The binder covers a stretch of the Ribonuclease P protein component from Burkholderiaceae where a helix, neighboring strands and loops present hydrophobic side chains bordered by arginines and lysines. It is a 75-residue minibinder, and the first of its three helices makes most of the contact.

Target sequence: MRVAPKVAKDSQCNELKSARIQALLRTRSISSEAWAVYADSKERGNLDLGLAIAKKLAKRAVDRNRLKRAARELARKGSLGNFSELVVRLKQPVGRSTHGRLRNFEYQQLKAQLQGLIS

Starting binder: QEGLTEDDILNNMHGLLDYLEDENEDDDPETNRYLARAYEFVRREGRRGPRAIFRQFLRDIRRAFAGYERRRAAR

Here is the predicted structure of the unmutated complex.
């Protein structure tokens, strides 16, 4: 028998089973102006990284991919200690003064901001 | 939600919608229609209290993720 939702959130909220979704449901984010980071510290082996860089905030695929690469690299450096799950979410539009394009100056600012949150 | 404020719950609902939007690489029309309605629902109804709409939100997004996964797998 499945456990009723009101009895045990972990076992029956597992219809949304992804560790990324559970982190987004259950954790208080660590935030800056441009980023929210959701960290779950259950010890289960290698870190899983989820990314939420919405098209409405970064409309160009090359810009989204550039930011995703930066997040993956920062996570690989292991700067967050014992987390088993990390979800990185962009909160602000990119390219507000550059016609929706992520230029290098803004990219370096966003990367530094994220590094400051996850160090 | 244990230890989460109303603002945390609202933030987390937006985060889940942003996550699904990012996962929707091919702009699946059913998922886009859901997202448009869901962003508006959270924006409009979240003012009354995110906890009050949270159960409905969970039912709806659970269905949306399942539908998205099913359609993606069929491609």
């Amino acid at each position: 028998m499945r456990v009723a939702p009101k009895v045990a959130k972990d076992s029956q909220c597992n219809e949304l089973k992804s560790a990324r979704i559970q982190a987004l449901l259950r954790t208080r984010s660590i935030s800056s102006e441009a980023w929210a980071v959701y960290a779950d510290s259950k010890e289960r082996g290698n870190l899983d990284l989820g990314l939420a860089i919405a098209k409405k905030l970064a409309k160009r695929a090359v810009d989204r991919n550039r930011l995703k690469r930066a997040a993956r690299e920062l996570a690989r450096k292991g700067s967050l200690g014992n987390f088993s799950e990390l979800v990185v979410r962009l909160k602000q539009p990119v390219g507000r003064s550059t016609h929706g394009r992520l230029r290098n100056f803004e990219y370096q600012q966003l990367k530094a901001q994220l590094q400051g949150l996850i160090s | 939600q244990e230890g989460l404020t109303e603002d945390d719950i609202l933030n987390n609902m937006h985060g889940l919608l942003d996550y699904l939007e990012d996962e929707n690489e091919d702009d699946d029309p059913e998922t886009n229609r859901y997202l448009a309605r869901a962003y508006e629902f959270v924006r409009r109804e979240g003012r009354r209290g995110p906890r009050a709409i949270f159960r409905q939100f969970l039912r709806d997004i659970r269905r949306a993720f399942a539908g998205y996964e099913r359609r993606r797998a069929a491609r």

All structures and binding outcomes here are computed predictions, not measurements. Each candidate is made from, and compared with, the working design, the best so far.

Binder N11 hydrogen-bonds to target S29 and R89, while binder D22 meets target A52, I53 and K68. Is N11D with D22E a gain-of-affinity pair of substitutions?

Yes, predicted affinity improves, and both carry forward. The pose shifts, D11 forms salt bridges with target R89 and K91, and E22 keeps the same partners. The added charge plausibly helps, though this candidate cannot separate the two changes.

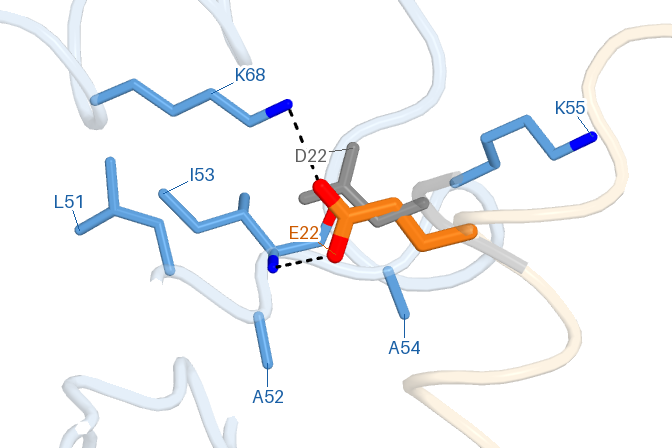
D22E near target A52, I53 and K68, with the old side chain gray, the new one orange and target residues blue. Throughout, dashed lines are the polar contacts of just the one model drawn; the text goes by what most predictions agree on, which may be fewer bonds.

In the model, does D11N, which removes the charge paired with target R89 and K91, tighten or loosen the complex?

It loosens the modelled complex greatly, so D11 stays. Asparagine hydrogen-bonds to target S29, Y38 and R89 but forms no salt bridge. Since the two side chains are similar in size, charge is the likely difference.

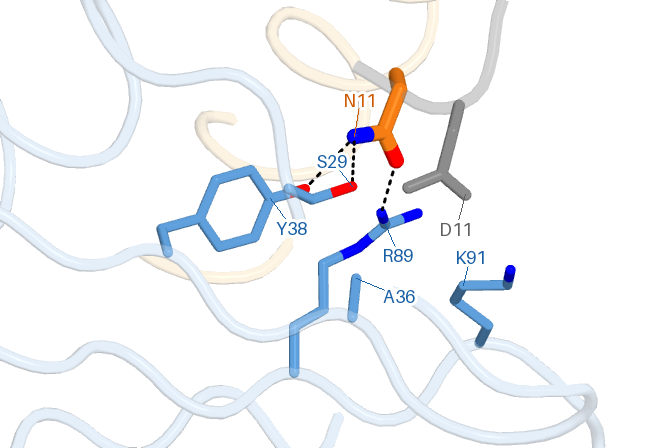
D11N beside target S29, Y38, R89 and K91.

Binder E21 hydrogen-bonds to the backbone of target K55 and K56, and binder E22 pairs with target K68. Could you please tell me whether E21D with E22D loses or gains affinity?

It gains predicted affinity and becomes the working design. D21 adds a salt bridge to target K55 and contact with A54, while the restored D22 still reaches target K68. Shorter acids may fit here better, although neither substitution is isolated.

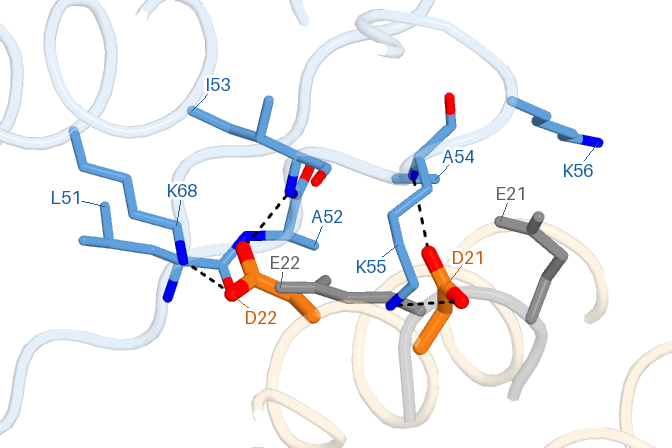
E21D and E22D along target I53, A54, K55, K56 and K68.

Binder D8 forms a salt bridge with target R28, whereas binder A73 has no lasting contact. Should I prioritize D8L with A73S?

No, predicted binding falls sharply. The pose shifts, L8 rests against target S31, and S73 stays clear of the target. The lost salt bridge is the likelier cause, but the substitutions come together.

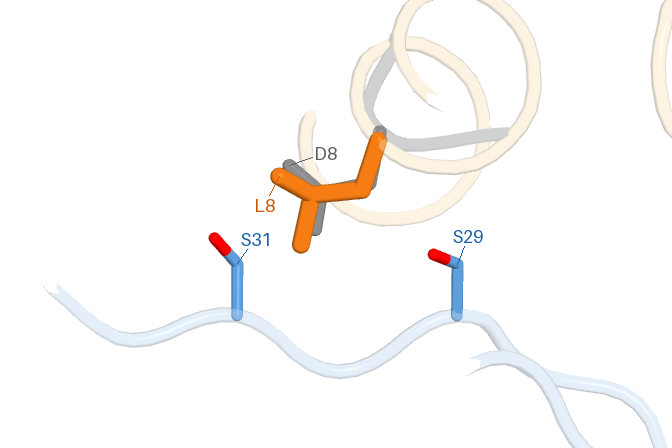
D8L near target S29 and S31, with the old binder laid onto the new pose.

I only have budget for variants expected to improve binding. Does R62D, replacing a third-helix arginine that currently has no stable target partner, qualify?

It qualifies: predicted binding goes up, and D62 is kept. The aspartate forms a salt bridge with target R26, so reversing the charge probably brings attraction to a spot where arginine offered none.

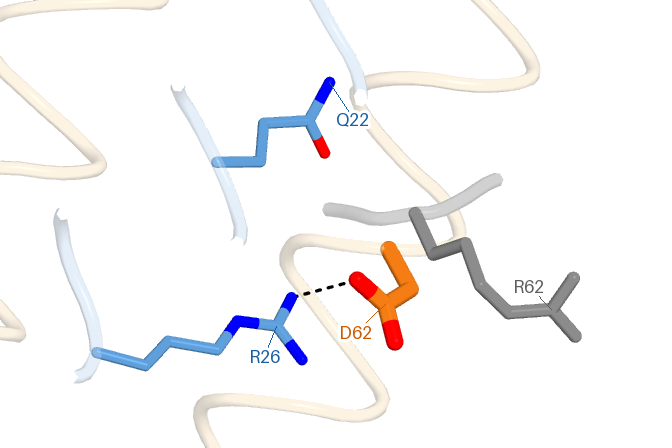
R62D beside target Q22 and R26.

Binder H14 grazes target R89, and binder Y39, in the second helix, lies against target K56. Does H14E with Y39R bring a gain of affinity?

No, predicted affinity is essentially unchanged, and neither is kept. E14 still only skims target R89, while R39 puts a positive charge beside target K56. Both may matter little, or their effects may cancel.

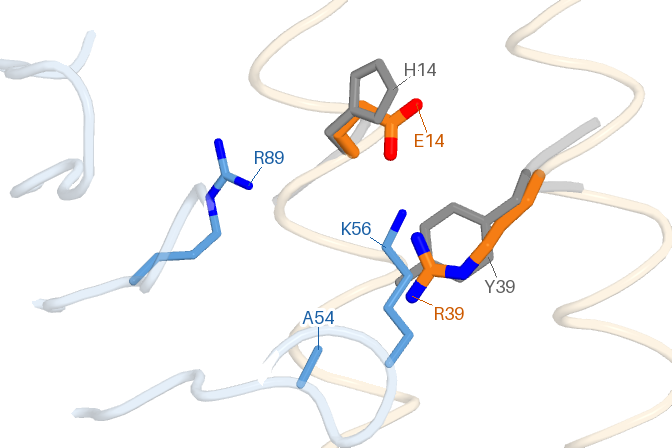
H14E and Y39R near target A54, K56 and R89.

Binder Y19 hydrogen-bonds to target S18 and nestles among I21, Q22, L25 and A52. Does Y19W tighten or loosen the modelled complex?

Neither; the prediction is about the same, and Y19 stays. Tryptophan keeps the hydrogen bond and all those neighbors except target Q22, suggesting that either aromatic ring covers this largely hydrophobic patch adequately.

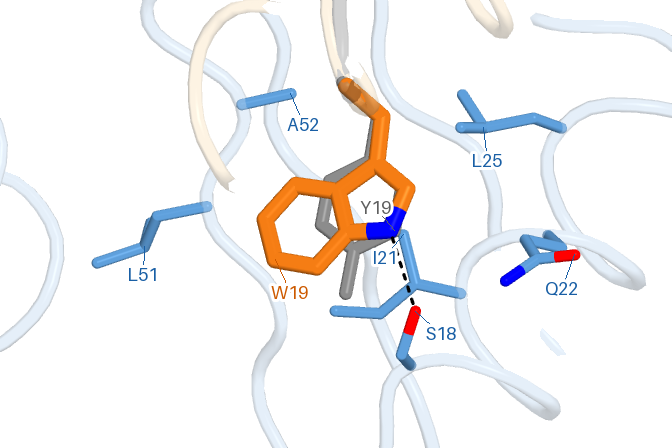
Y19W among target S18, I21, Q22, L25 and A52.

Binder N12 sits against target L25 and R26, hydrogen-bonding to the latter's backbone. Would you kindly tell me whether N12L loses or gains affinity?

It loses a great deal of predicted affinity. The binder adopts a different pose, with L12 against target L24, Y38 and R89. A leucine side chain cannot hydrogen-bond, so it probably gives up an anchor that positions the first helix.

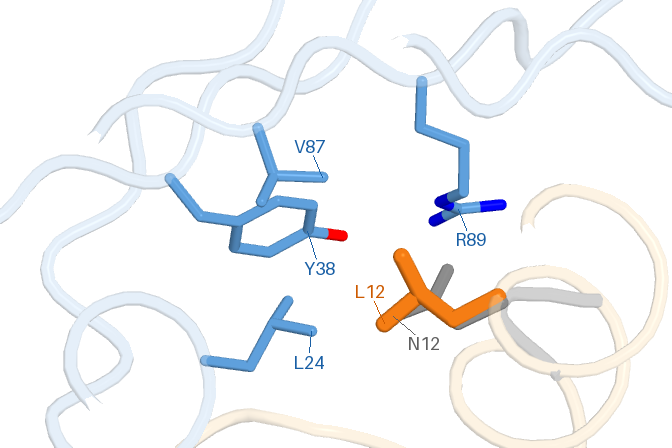
N12L near target L24, Y38, V87 and R89, with the old binder laid onto the new pose.

When choosing binders to make, should I prioritize Y39R alone, which replaces the ring resting on target K56?

There is no particular reason to, as predicted binding hardly moves. R39 still touches target K56 despite their like charges, which suggests a tolerant position. The working design keeps tyrosine.

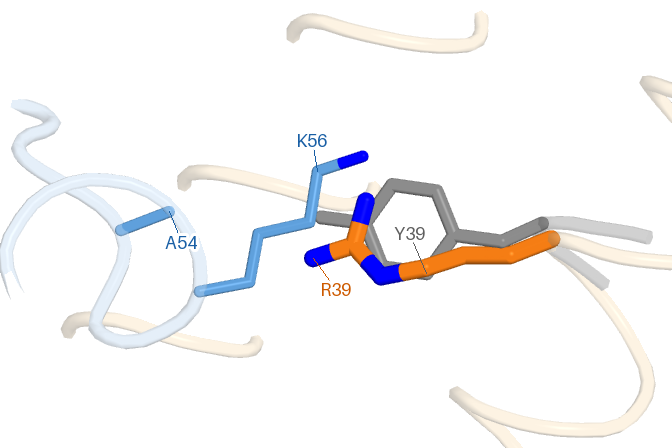
Y39R beside target A54 and K56.

Binder G15 lightly brushes target L25 and R89, and the backbone of binder loop residue N24 hydrogen-bonds to target K55. If I can fund only improvements, does G15W with N24Y qualify?

It doesn't; predicted binding drops steeply. W15 contacts target I21, L24, L25, Y38, V87 and R89 in a shifted pose, while Y24 scarcely reaches target K55. The bulky tryptophan may displace the helix, though either substitution could be responsible.

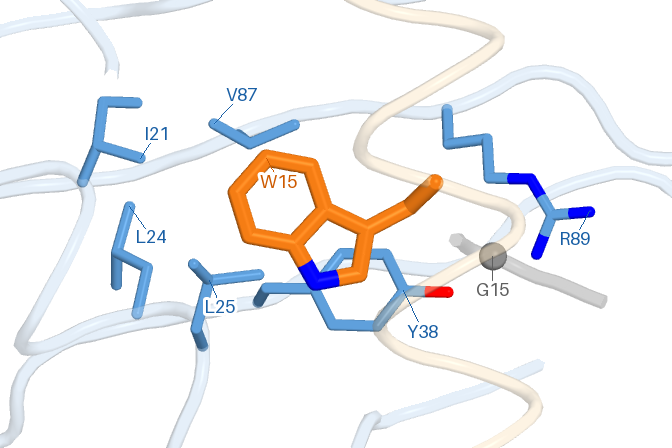
G15W among target I21, L24, L25, Y38, V87 and R89.

Is Y39G, which removes the side chain touching target K56, a gain-of-affinity substitution?

No, computed affinity stays level, and the working design stands. G39 has no lasting target contact, while binder D18 gains a salt bridge to target K56. The ring appears dispensable, perhaps partly because that bridge compensates.

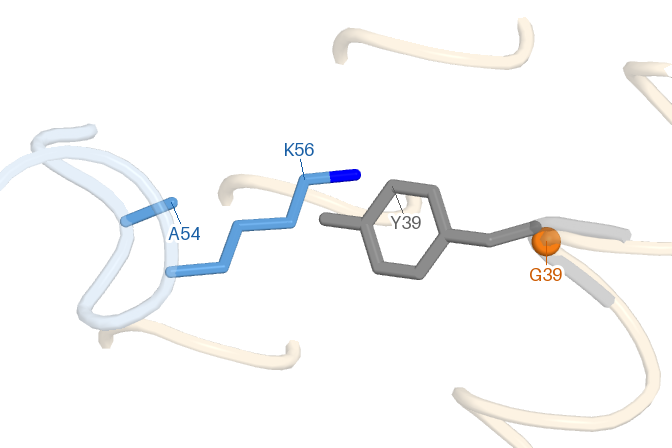
Y39G beside target A54 and K56.

Binder N12 holds the backbone of target R26, and binder D18 touches target A54 and pairs with R89. In the model, does N12F with D18Q tighten or loosen the complex?

It loosens the modelled complex severely. The binder cannot be placed reliably, so there are no new contacts to explain the result. Losing both a hydrogen-bonding amide and a negative charge is a plausible cause.

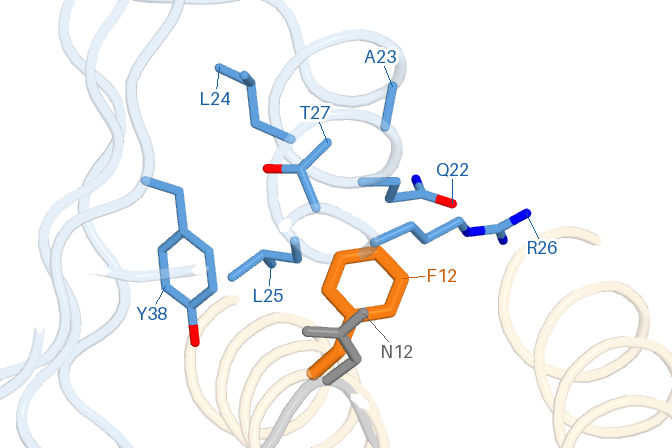
N12F near target L25, R26 and T27, with the variant laid onto the earlier design's pose.

I'd be grateful to know about G15D, at the glycine that skims target L25 and R89: does it lose or gain affinity?

It loses heavily in predicted affinity. D15 hydrogen-bonds to target Y38 and pairs with R89, but binder D11 loses its bond to the former and binder D18 its bridge to the latter. The new side chain seems to intrude on partners already in use.

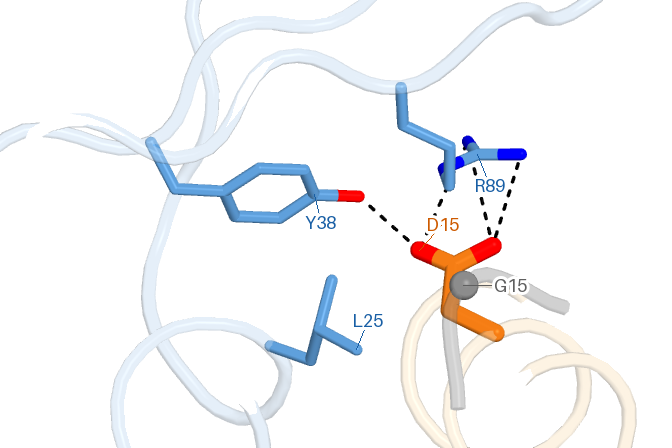
G15D beside target L25, Y38 and R89.

Binder D22 engages target K68 and the I53 backbone, while binder D62 pairs with target R26. Should D22E with D62E be a priority?

No, predicted binding falls a long way. The pose shifts; E22 keeps both partners, but E62 loses touch with the target. Because glutamate at 22 appeared in an earlier improvement, the lost bridge is the stronger suspect, though this is unproven.

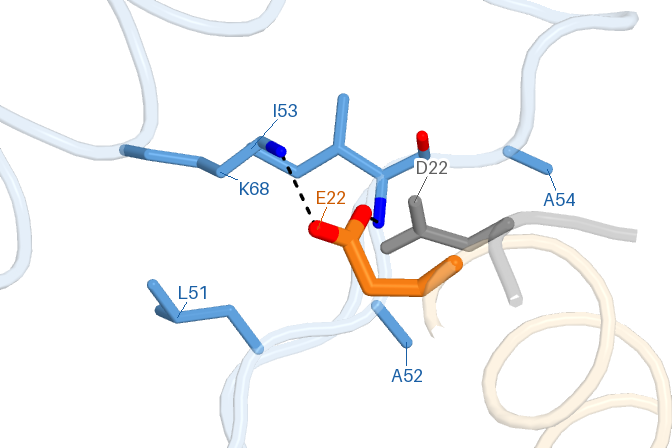
D22E near target L51, A52, I53 and K68.

G15W with D22W replaces the glycine near target L25 and R89 and the acid paired with target K68. Does it qualify for a budget reserved for improvements?

It doesn't; expected binding goes far down, and the model finds no dependable placement. Crowding and a lost salt bridge may both contribute, but no contacts confirm this.

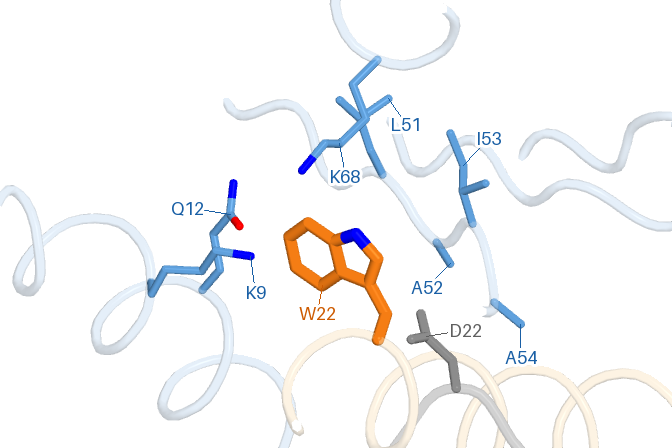
D22W near target A52, I53 and K68.

Is G15W alone, at that same light contact with target L25 and R89, a gain-of-affinity substitution?

No, it greatly reduces predicted affinity. W15 reaches target I21, Y38, A52, V87 and R89, yet the pose shifts and binder N12 lets go of target R26. Since aspartate also fares badly, this position probably has little room for a side chain.

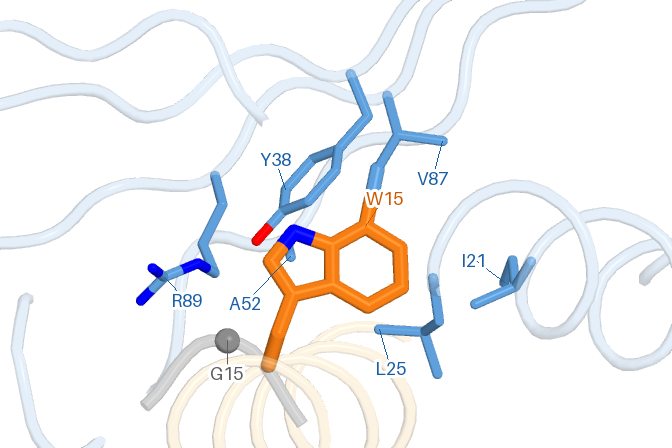
G15W among target I21, Y38, A52, V87 and R89.

The best design overall carries N11D, E21D and R62D, and is predicted to bind far better than the start, with a confidently modelled interface.

Final binder: QEGLTEDDILDNMHGLLDYLDDENEDDDPETNRYLARAYEFVRREGRRGPRAIFRQFLRDIDRAFAGYERRRAAR

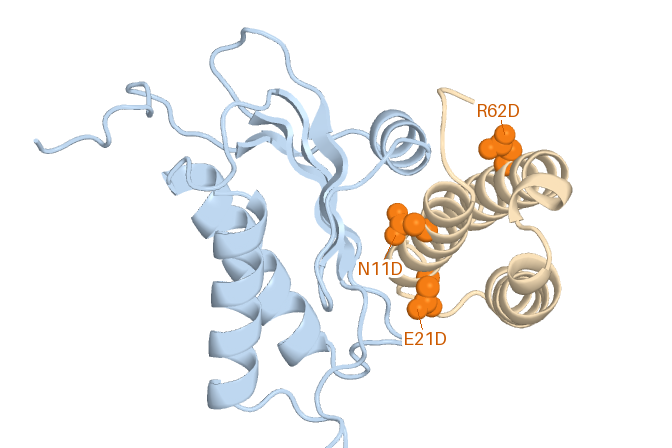
The final complex, with the target pale blue, the binder pale orange and side chains that differ from the start as orange spheres.

The predictions favor acidic binder residues facing the target's basic ones. The clearest cases are binder D11 at target R89 and binder D62 at target R26. Paired substitutions give less direct support for binder D8, D18, D21 and D22, which meet target R28, R89, K55 and K68 respectively. The predictions also favor asparagine at binder position 12 for its hydrogen bond to the target backbone, and glycine at 15, while accepting tyrosine or tryptophan at 19 and varied residues at 39. They argue against hydrophobic replacements at 12 and probably 8, lengthening the acids at 22 and 62 together, and adding bulk or even an acid at 15.